Designing a minibinder against the conjugal transfer protein TraD from Pseudomonadota

Target sequence: MQVYERTIKELSKLEEQRAKLDLQILDLQKKKNEEFLSLLNKVPSLNLDPMMLIGGLLHAVDEANKKPELKEKWRQAAQKFCKRLPSQKRTKAPQSTSQEAA

Starting binder: SALVRRQMRAAKSRETEDGIIQYFSVVIQLVEQRIEKLKKDKSLSGEERRRRLRRNRSDLSRLRRMKAELVRLVRERRAAS

Structure prediction before any mutation:
């Protein structure tokens, strides 16, 4: 068997592994988008007009470029909204650092 | 320092562009889900269901075109730099 043919076989194996990883990345991106959609669906009184959602984002980006301090205000508003959600969706990781101050 | 600032501007612009593109994808997915729910919604009259499907399919088509143009413009700008 020629060394050239062995090298081609190794490249094919690596390309297959890369393709598998690419599919896993796409699946995770889909799950991330679904989780964001779940949050959007929890926003009250929003029969979400898709064009209004796009326009609102573009306006917010423009405002943040003019007034960078608005970014922190928006982050805080999102945190406040998340605190009003009715229940914890996942168990928090146990905190193991309570003894670290000593 | 001018090189560092240029690098920071480029990275920030890329992140913002990617975020906007992803947001379009999420809004598209929202409309796709609404269309699937409308197809199954027996509580609406046939006329009202068709009207809502027509509106949502129009929005979907428009959003897809907007996203495709945005992606194309970003790719062209990044290739030119």
């Amino acid at each position: 068997m020629q060394v050239y043919e062995r090298t081609i076989k190794e490249l094919s194996k690596l390309e297959e592994q890369r393709a598998k990883l690419d599919l896993q990345i796409l699946d995770l991106q889909k799950k991330k988008n679904e989780e964001f959609l779940s949050l959007l669906n929890k926003v009250p009184s929003l029969n979400l007009d898709p064009m209004m959602l796009i326009g609102g984002l573009l306006h917010a980006v423009d405002e943040a470029n003019k007034k960078p301090e608005l970014k922190e205000k928006w982050r805080q508003a999102a945190q406040k909204f998340c605190k009003r959600l009715p229940s914890q969706k996942r168990t928090k990781a146990p905190q193991s650092t309570s003894q670290e101050a000593a | 320092s001018a090189l560092v600032r240029r690098q920071m501007r480029a990275a920030k612009s890329r992140e913002t562009e990617d975020g906007i593109i992803q947001y379009f994808s999420v809004v598209i997915q929202l409309v796709e889900q609404r269309i699937e729910k409308l197809k199954k919604d027996k509580s609406l009259s046939g006329e009202e269901r068709r009207r809502r499907l027509r509106r949502n399919r129009s929005d979907l088509s428009r959003l897809r075109r907007m996203k495709a143009e945005l992606v194309r413009l970003v790719r062209e700008r990044r290739a030119a730099s």

All structures and binding changes described here are computational predictions, not measurements.

1. The first variant was Tyr23Phe. In the starting binder, our initial baseline, Tyr23 on helix 2 lay against target Phe36, Leu53, Ile54 and Leu57 and hydrogen-bonded to the Leu53 backbone. Predicted affinity increased, and this became the baseline. Phenylalanine kept all four nonpolar partners, suggesting that the ring mattered more than the hydroxyl. Binder Gln29 also gained contacts.

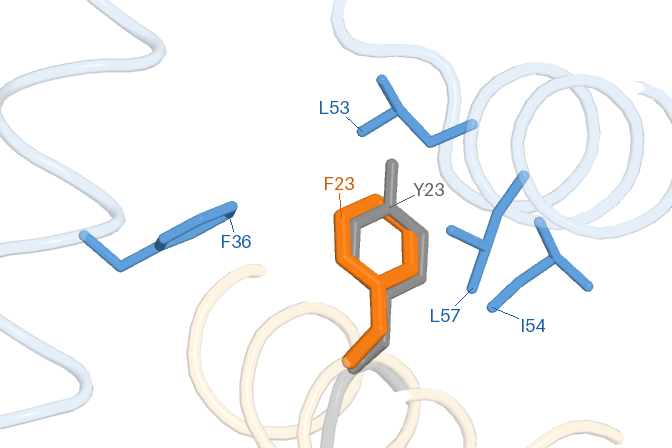
Tyr23Phe beside target Phe36, Leu53, Ile54 and Leu57, with the old side chain gray, the new one orange and target residues blue. Here and below, any dashes link polar atoms that lie close in one sampled model; the discussion ignores those that don't recur across predictions.

2. Leu63Asp replaced a helix 3 leucine that rested on target Met51 and Ile54. The variant was predicted to bind far more weakly and had no reliable docked arrangement. A carboxylate was probably costly to bury against these nonpolar residues.

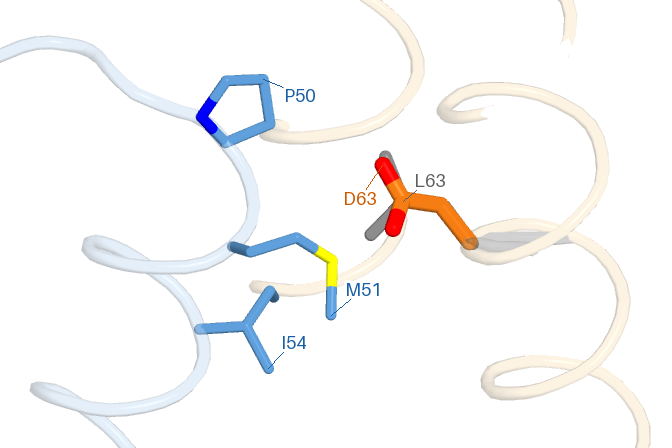
Leu63Asp laid onto the earlier design's pose, near target Pro50, Met51 and Ile54.

3. Arg34Asp changed a helix 2 arginine that leaned on target loop residue Leu48 and hydrogen-bonded to its backbone. Predicted affinity was far lower, and the binder could not be placed with confidence. Aspartate is short and cannot donate that bond, which may have mattered in this baseline.

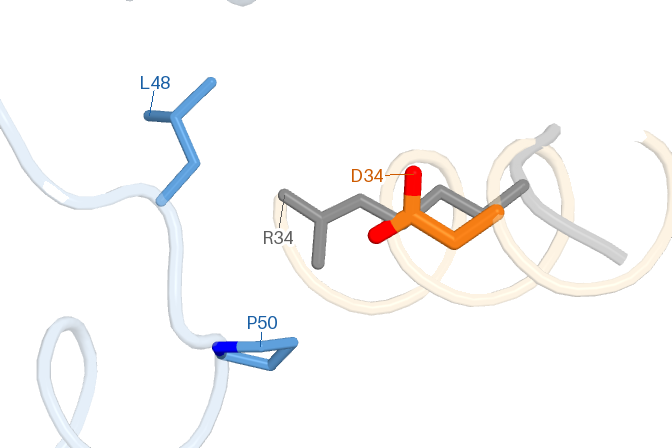
Arg34Asp near target Leu48 and Pro50.

4. Next came Gln29Glu, on helix 2. The glutamine touched target Asn33 and Leu37 and hydrogen-bonded to Asn33 and the Lys30 backbone. The replacement was expected to hurt. Glutamate lost those contacts and sat near target Glu34, where the like charges probably repelled.

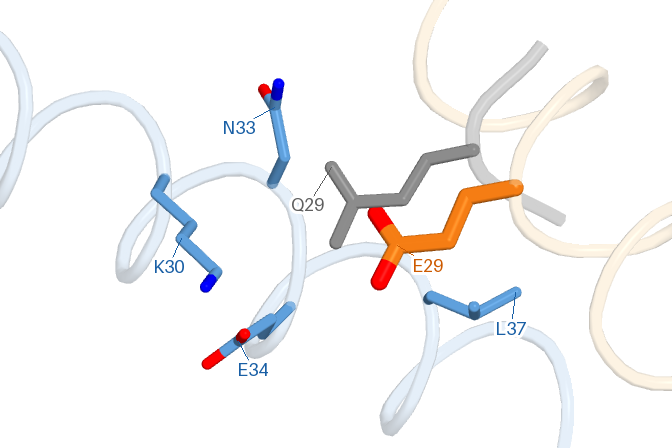
Gln29Glu with target Lys30, Asn33, Glu34 and Leu37.

5. Val27Ala shortened a helix 2 side chain nestled against target Pro50, Leu53 and Ile54. This was expected to be a much weaker binder, and no trustworthy complex emerged. A lone methyl group presumably left the hydrophobic center underfilled.

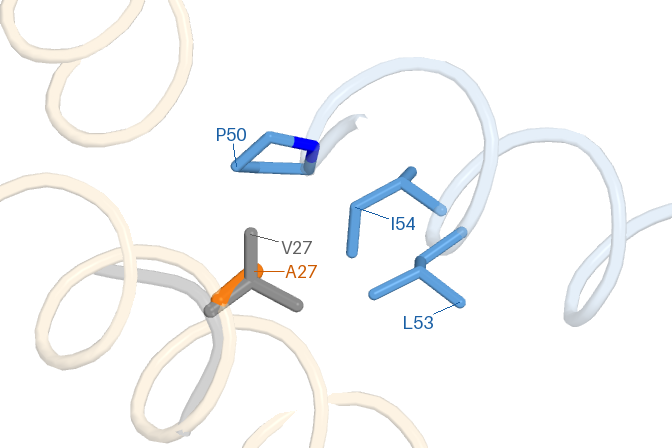
Val27Ala beside target Pro50, Leu53 and Ile54.

6. This variant paired Val27Ala with Gln22Glu, at a helix 2 glutamine that only grazed target Lys32 and Asn33. Predicted affinity decreased sharply. Glu22 formed a salt bridge with target Lys32, but Ala27 reached only Ile54, and binder Ile20 lost target Leu57. Since Val27Ala had fared badly alone, the alanine was the likely cause.

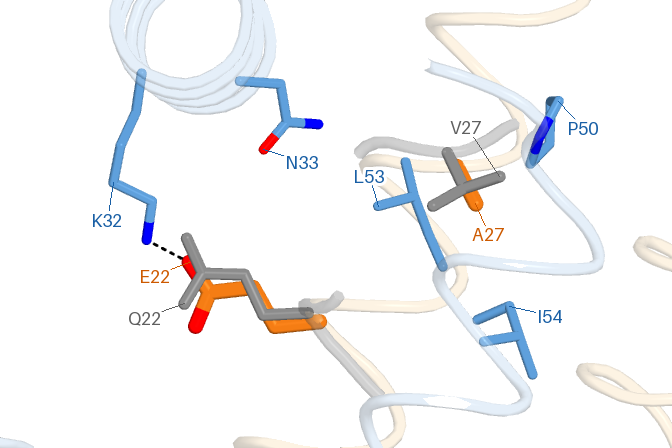
Val27Ala and Gln22Glu with target Lys32, Asn33, Pro50, Leu53 and Ile54.

7. Gln29Leu and Asp59Leu were made together. Gln29 had its contacts with target Lys30, Asn33 and Leu37, while Asp59 on helix 3 just brushed target Pro50. The pair was predicted to bind more tightly and became the baseline. Leu29 lay along target Asn33, Glu34 and Leu37, and Leu59 covered Pro50 and Met51, although binder Leu63 lost its contacts. Added nonpolar packing plausibly outweighed the lost hydrogen bonds, but neither replacement was tested alone.

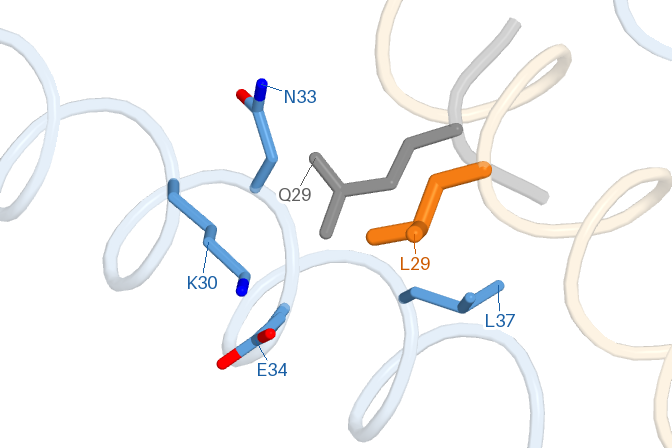
Gln29Leu with target Lys30, Asn33, Glu34 and Leu37.

8. Leu59Ile altered the branching of the side chain now covering target Pro50 and Met51. Predicted affinity hardly moved, and leucine stayed. Isoleucine held only Pro50, so reaching Met51 from here seemed dispensable.

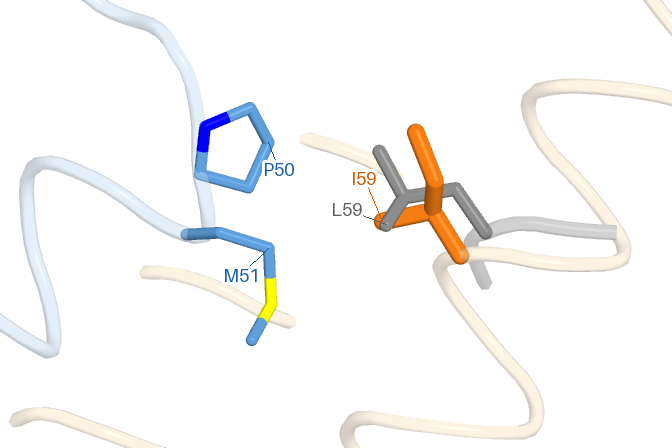
Leu59Ile beside target Pro50 and Met51.

9. Gln7Phe changed a helix 1 residue with no consistent target contact. Predicted affinity was higher, and the variant became the baseline. The ring settled on target Ile54, Leu57 and Leu58. Binder Arg6 also reached target Leu58, while binder Lys12 and the Ala10 backbone engaged target Asn65. The phenylalanine apparently anchored helix 1 on a hydrophobic patch, widening the interface.

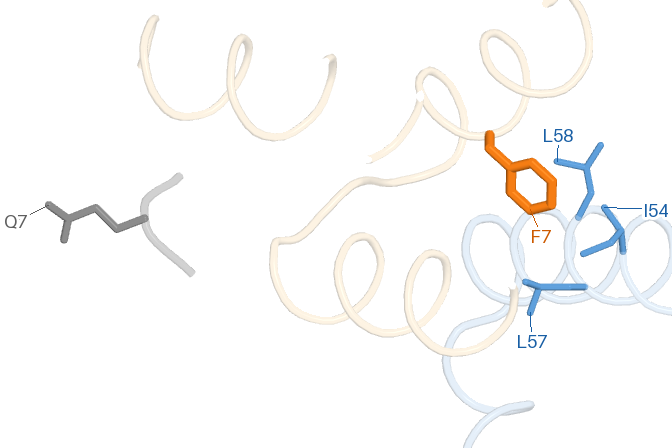
Gln7Phe with target Ile54, Leu57 and Leu58, the old binder laid onto the new pose.

10. Ala10Ile enlarged a helix 1 residue whose only contact was its backbone hydrogen bond to target Asn65. The variant was expected to bind about as well, and alanine remained. Isoleucine kept the bond and added packing on target Leu58 and Val61; the contacts do not explain why this brought no gain.

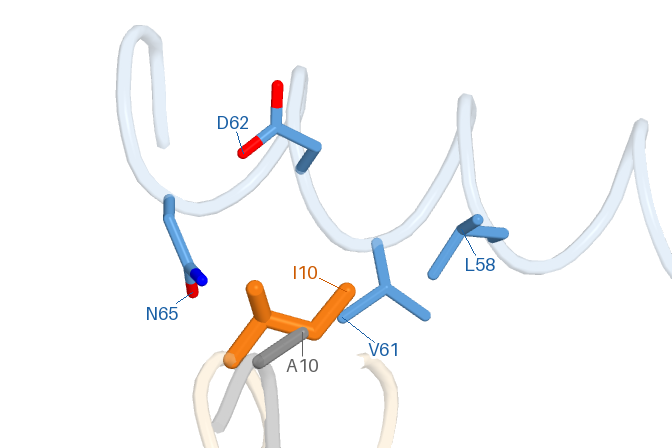
Ala10Ile with target Leu58, Val61, Asp62 and Asn65.

11. Arg34Asp was tried on the current baseline, where the arginine made only its hydrogen bond to the target Leu48 backbone. Predicted affinity was essentially unchanged, and the baseline stood. Aspartate had no persistent contact. The contrast with variant 3 suggests that the broader interface no longer depended on this arginine.

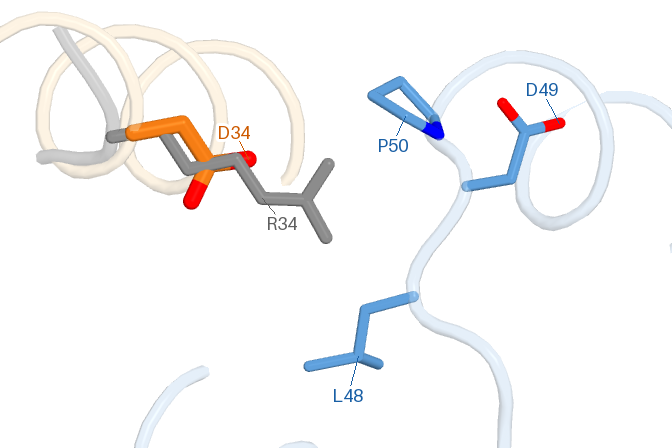
Arg34Asp near target Leu48, Asp49 and Pro50.

12. Phe23Tyr and Val27Phe changed two central residues, the first touching target Phe36, Leu53, Ile54 and Leu57, the second Pro50, Leu53 and Ile54. Predicted affinity decreased. Tyr23 kept only Phe36 and Leu57, Phe27 traded Pro50 for Leu57, and binder Thr16, Ile20 and Gln22 lost contacts. Two neighboring rings may have crowded helix 2 out of position.

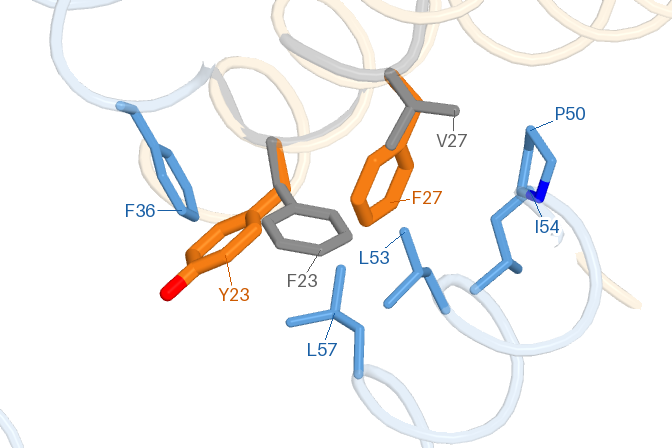
Phe23Tyr and Val27Phe with target Phe36, Pro50, Leu53, Ile54 and Leu57.

13. Ala10Gln and Arg34Tyr replaced residues hydrogen-bonded to target Asn65 and the Leu48 backbone, respectively. Together they were expected neither to help nor to hurt, and were not kept. Gln10 touched target Asp62 and added a bond to Asn65, while Tyr34 found no lasting partner. Both positions appeared tolerant.

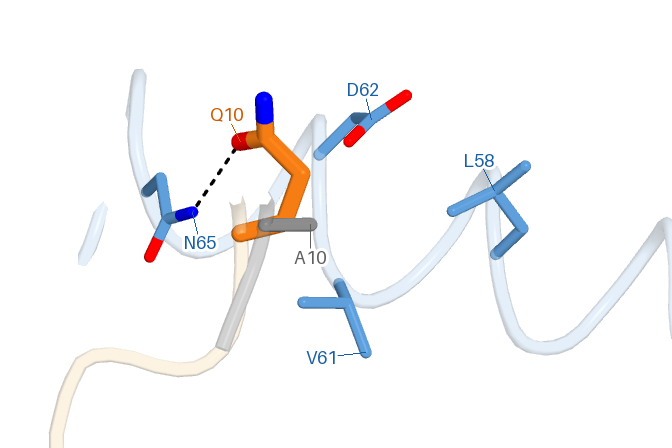
Ala10Gln with target Leu58, Val61, Asp62 and Asn65.

14. Phe7His swapped the ring resting on target Ile54, Leu57 and Leu58. The variant was predicted to bind more weakly. Histidine made no stable contact, and binder Arg6, Ala10 and Lys12 lost theirs. A smaller, polar ring seemed unable to hold helix 1 on the patch.

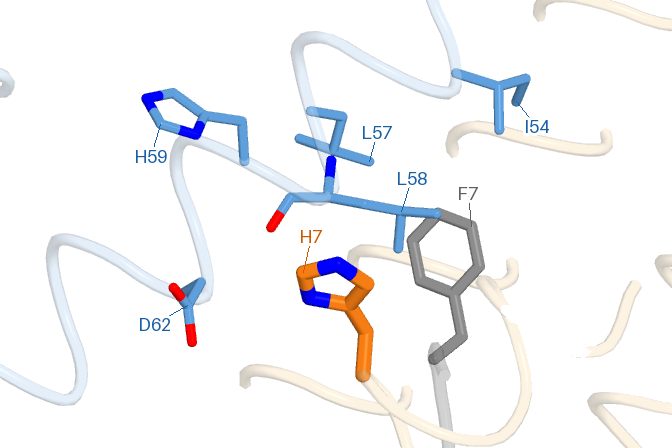
Phe7His near target Ile54, Leu57, Leu58, His59 and Asp62.

15. Gln22Val and Leu30Asn were combined on helix 2, where Gln22 now hydrogen-bonded to target Asn33 and Leu30 touched target Leu37. Predicted affinity was lower. Val22 merely skimmed the target, and Asn30 set a polar amide against Leu37. Either the missing bond or the poorer hydrophobic match could have been responsible.

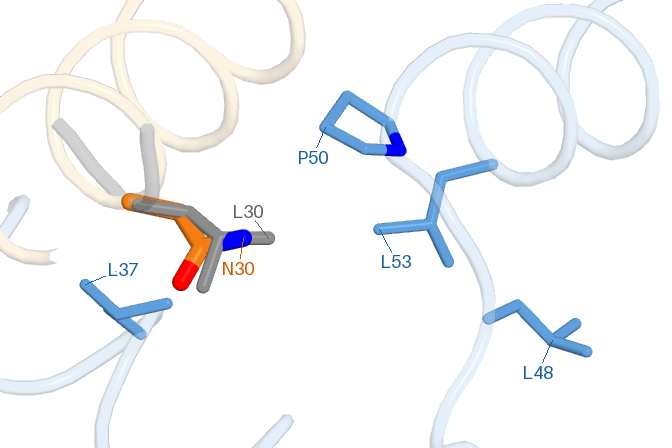
Leu30Asn with target Leu37, Leu48, Pro50 and Leu53.

16. Phe23Tyr was paired with Val27Leu, at the two positions sharing target Leu53 and Ile54. Predicted affinity stayed about level, so the baseline was retained. Tyr23 lost Ile54 but hydrogen-bonded to the Leu53 backbone, and Leu27 held Leu53 and Ile54 without Pro50. Only position 27 differed from variant 12, suggesting that, beside tyrosine, leucine fitted better than phenylalanine.

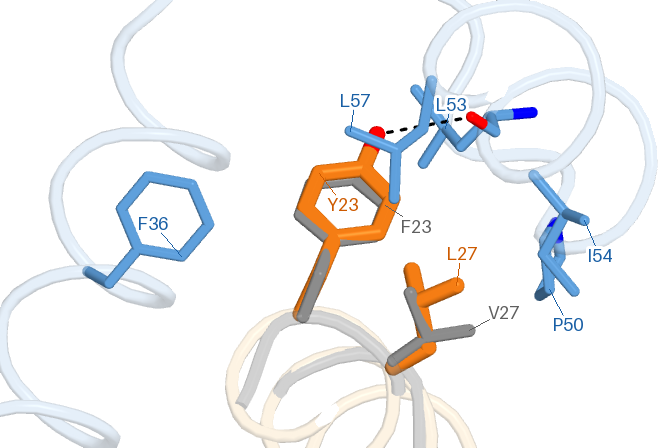
Phe23Tyr and Val27Leu with target Phe36, Pro50, Leu53, Ile54 and Leu57.

17. Arg6Tyr and Phe23Ile replaced the helix 1 arginine lying on target Leu58 and the ring spanning target Phe36, Leu53, Ile54 and Leu57. The result was expected to be a far weaker binder. Tyr6 kept Leu58 and added packing and a hydrogen bond with target Asp62, but Ile23 lost Leu53 and Ile54, and binder Thr16 lost target Val61. Removing the central ring was the likelier cause, though it was not isolated.

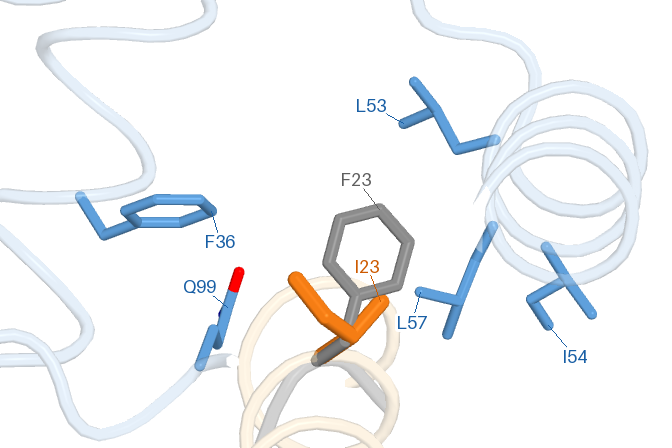
Phe23Ile with target Phe36, Leu53, Ile54, Leu57 and Gln99.

18. Arg34Lys exchanged the side chain bonded to the target Leu48 backbone. Predicted affinity was much the same, and arginine stayed. Lysine, also long and positive, preserved the hydrogen bond.

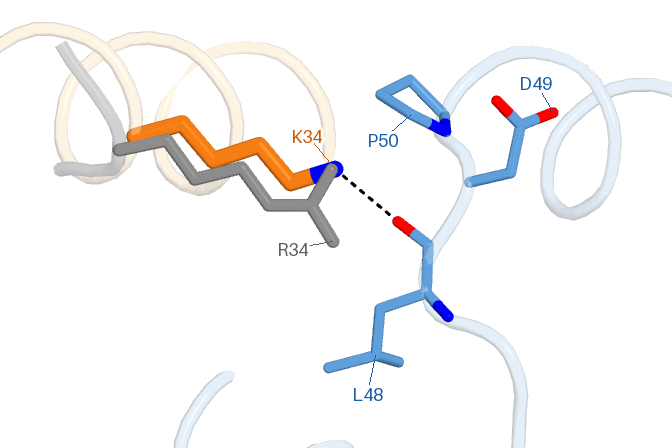
Arg34Lys near target Leu48, Asp49 and Pro50.

19. Ala10Thr and Gln22Asp changed residues hydrogen-bonded to target Asn65 and Asn33, respectively. The variant was predicted to bind about as tightly and was not adopted. Thr10 touched target Val61 and added a bond to Asn65, while Asp22 traded Asn33 for a salt bridge with target Lys32. Such polar contacts at the rim may gain little over contact with water.

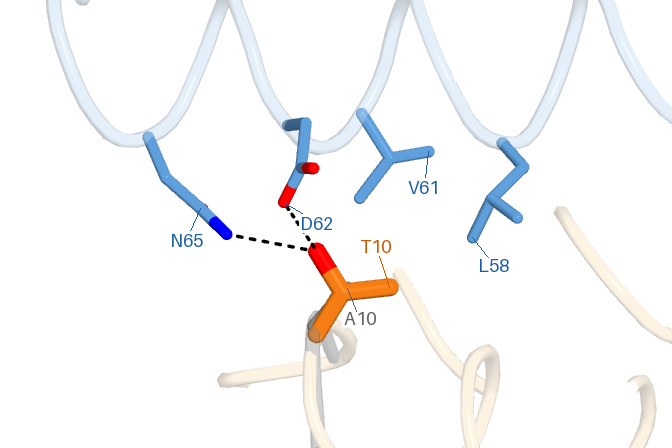
Ala10Thr with target Leu58, Val61, Asp62 and Asn65.

The best design was variant 9, carrying Gln7Phe, Tyr23Phe, Gln29Leu and Asp59Leu. It had a confidently modelled interface and was predicted to bind far more tightly than the starting binder.

Final binder: SALVRRFMRAAKSRETEDGIIQFFSVVILLVEQRIEKLKKDKSLSGEERRRRLRRNRSLLSRLRRMKAELVRLVRERRAAS

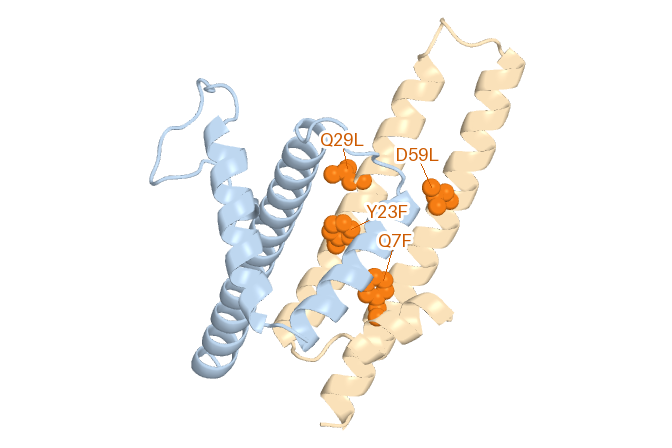
The final complex, with the target pale blue, the binder pale orange and side chains that differ from the start as orange spheres.

The predictions favored nonpolar coverage of the target surface formed by Phe36, Leu37, Pro50, Met51, Leu53, Ile54, Leu57 and Leu58. At the center, they favored an aromatic ring at binder position 23, preferably phenylalanine, and a medium aliphatic residue at 27. Phenylalanine at 7 brought helix 1 into the interface. Leucines at 29 and 59 were favored as a pair, with isoleucine comparable at 59. Binder position 10 accepted varied side chains, as did 34 once the interface had grown, and extra polar contacts at the rim gave no clear predicted gain.

The predictions argued against alanine at binder position 27, histidine at 7, glutamate at 29 near target Glu34, and aspartate at 63. Phenylalanine at 27, asparagine at 30 and isoleucine at 23 also looked best avoided, though each was seen only alongside a second replacement.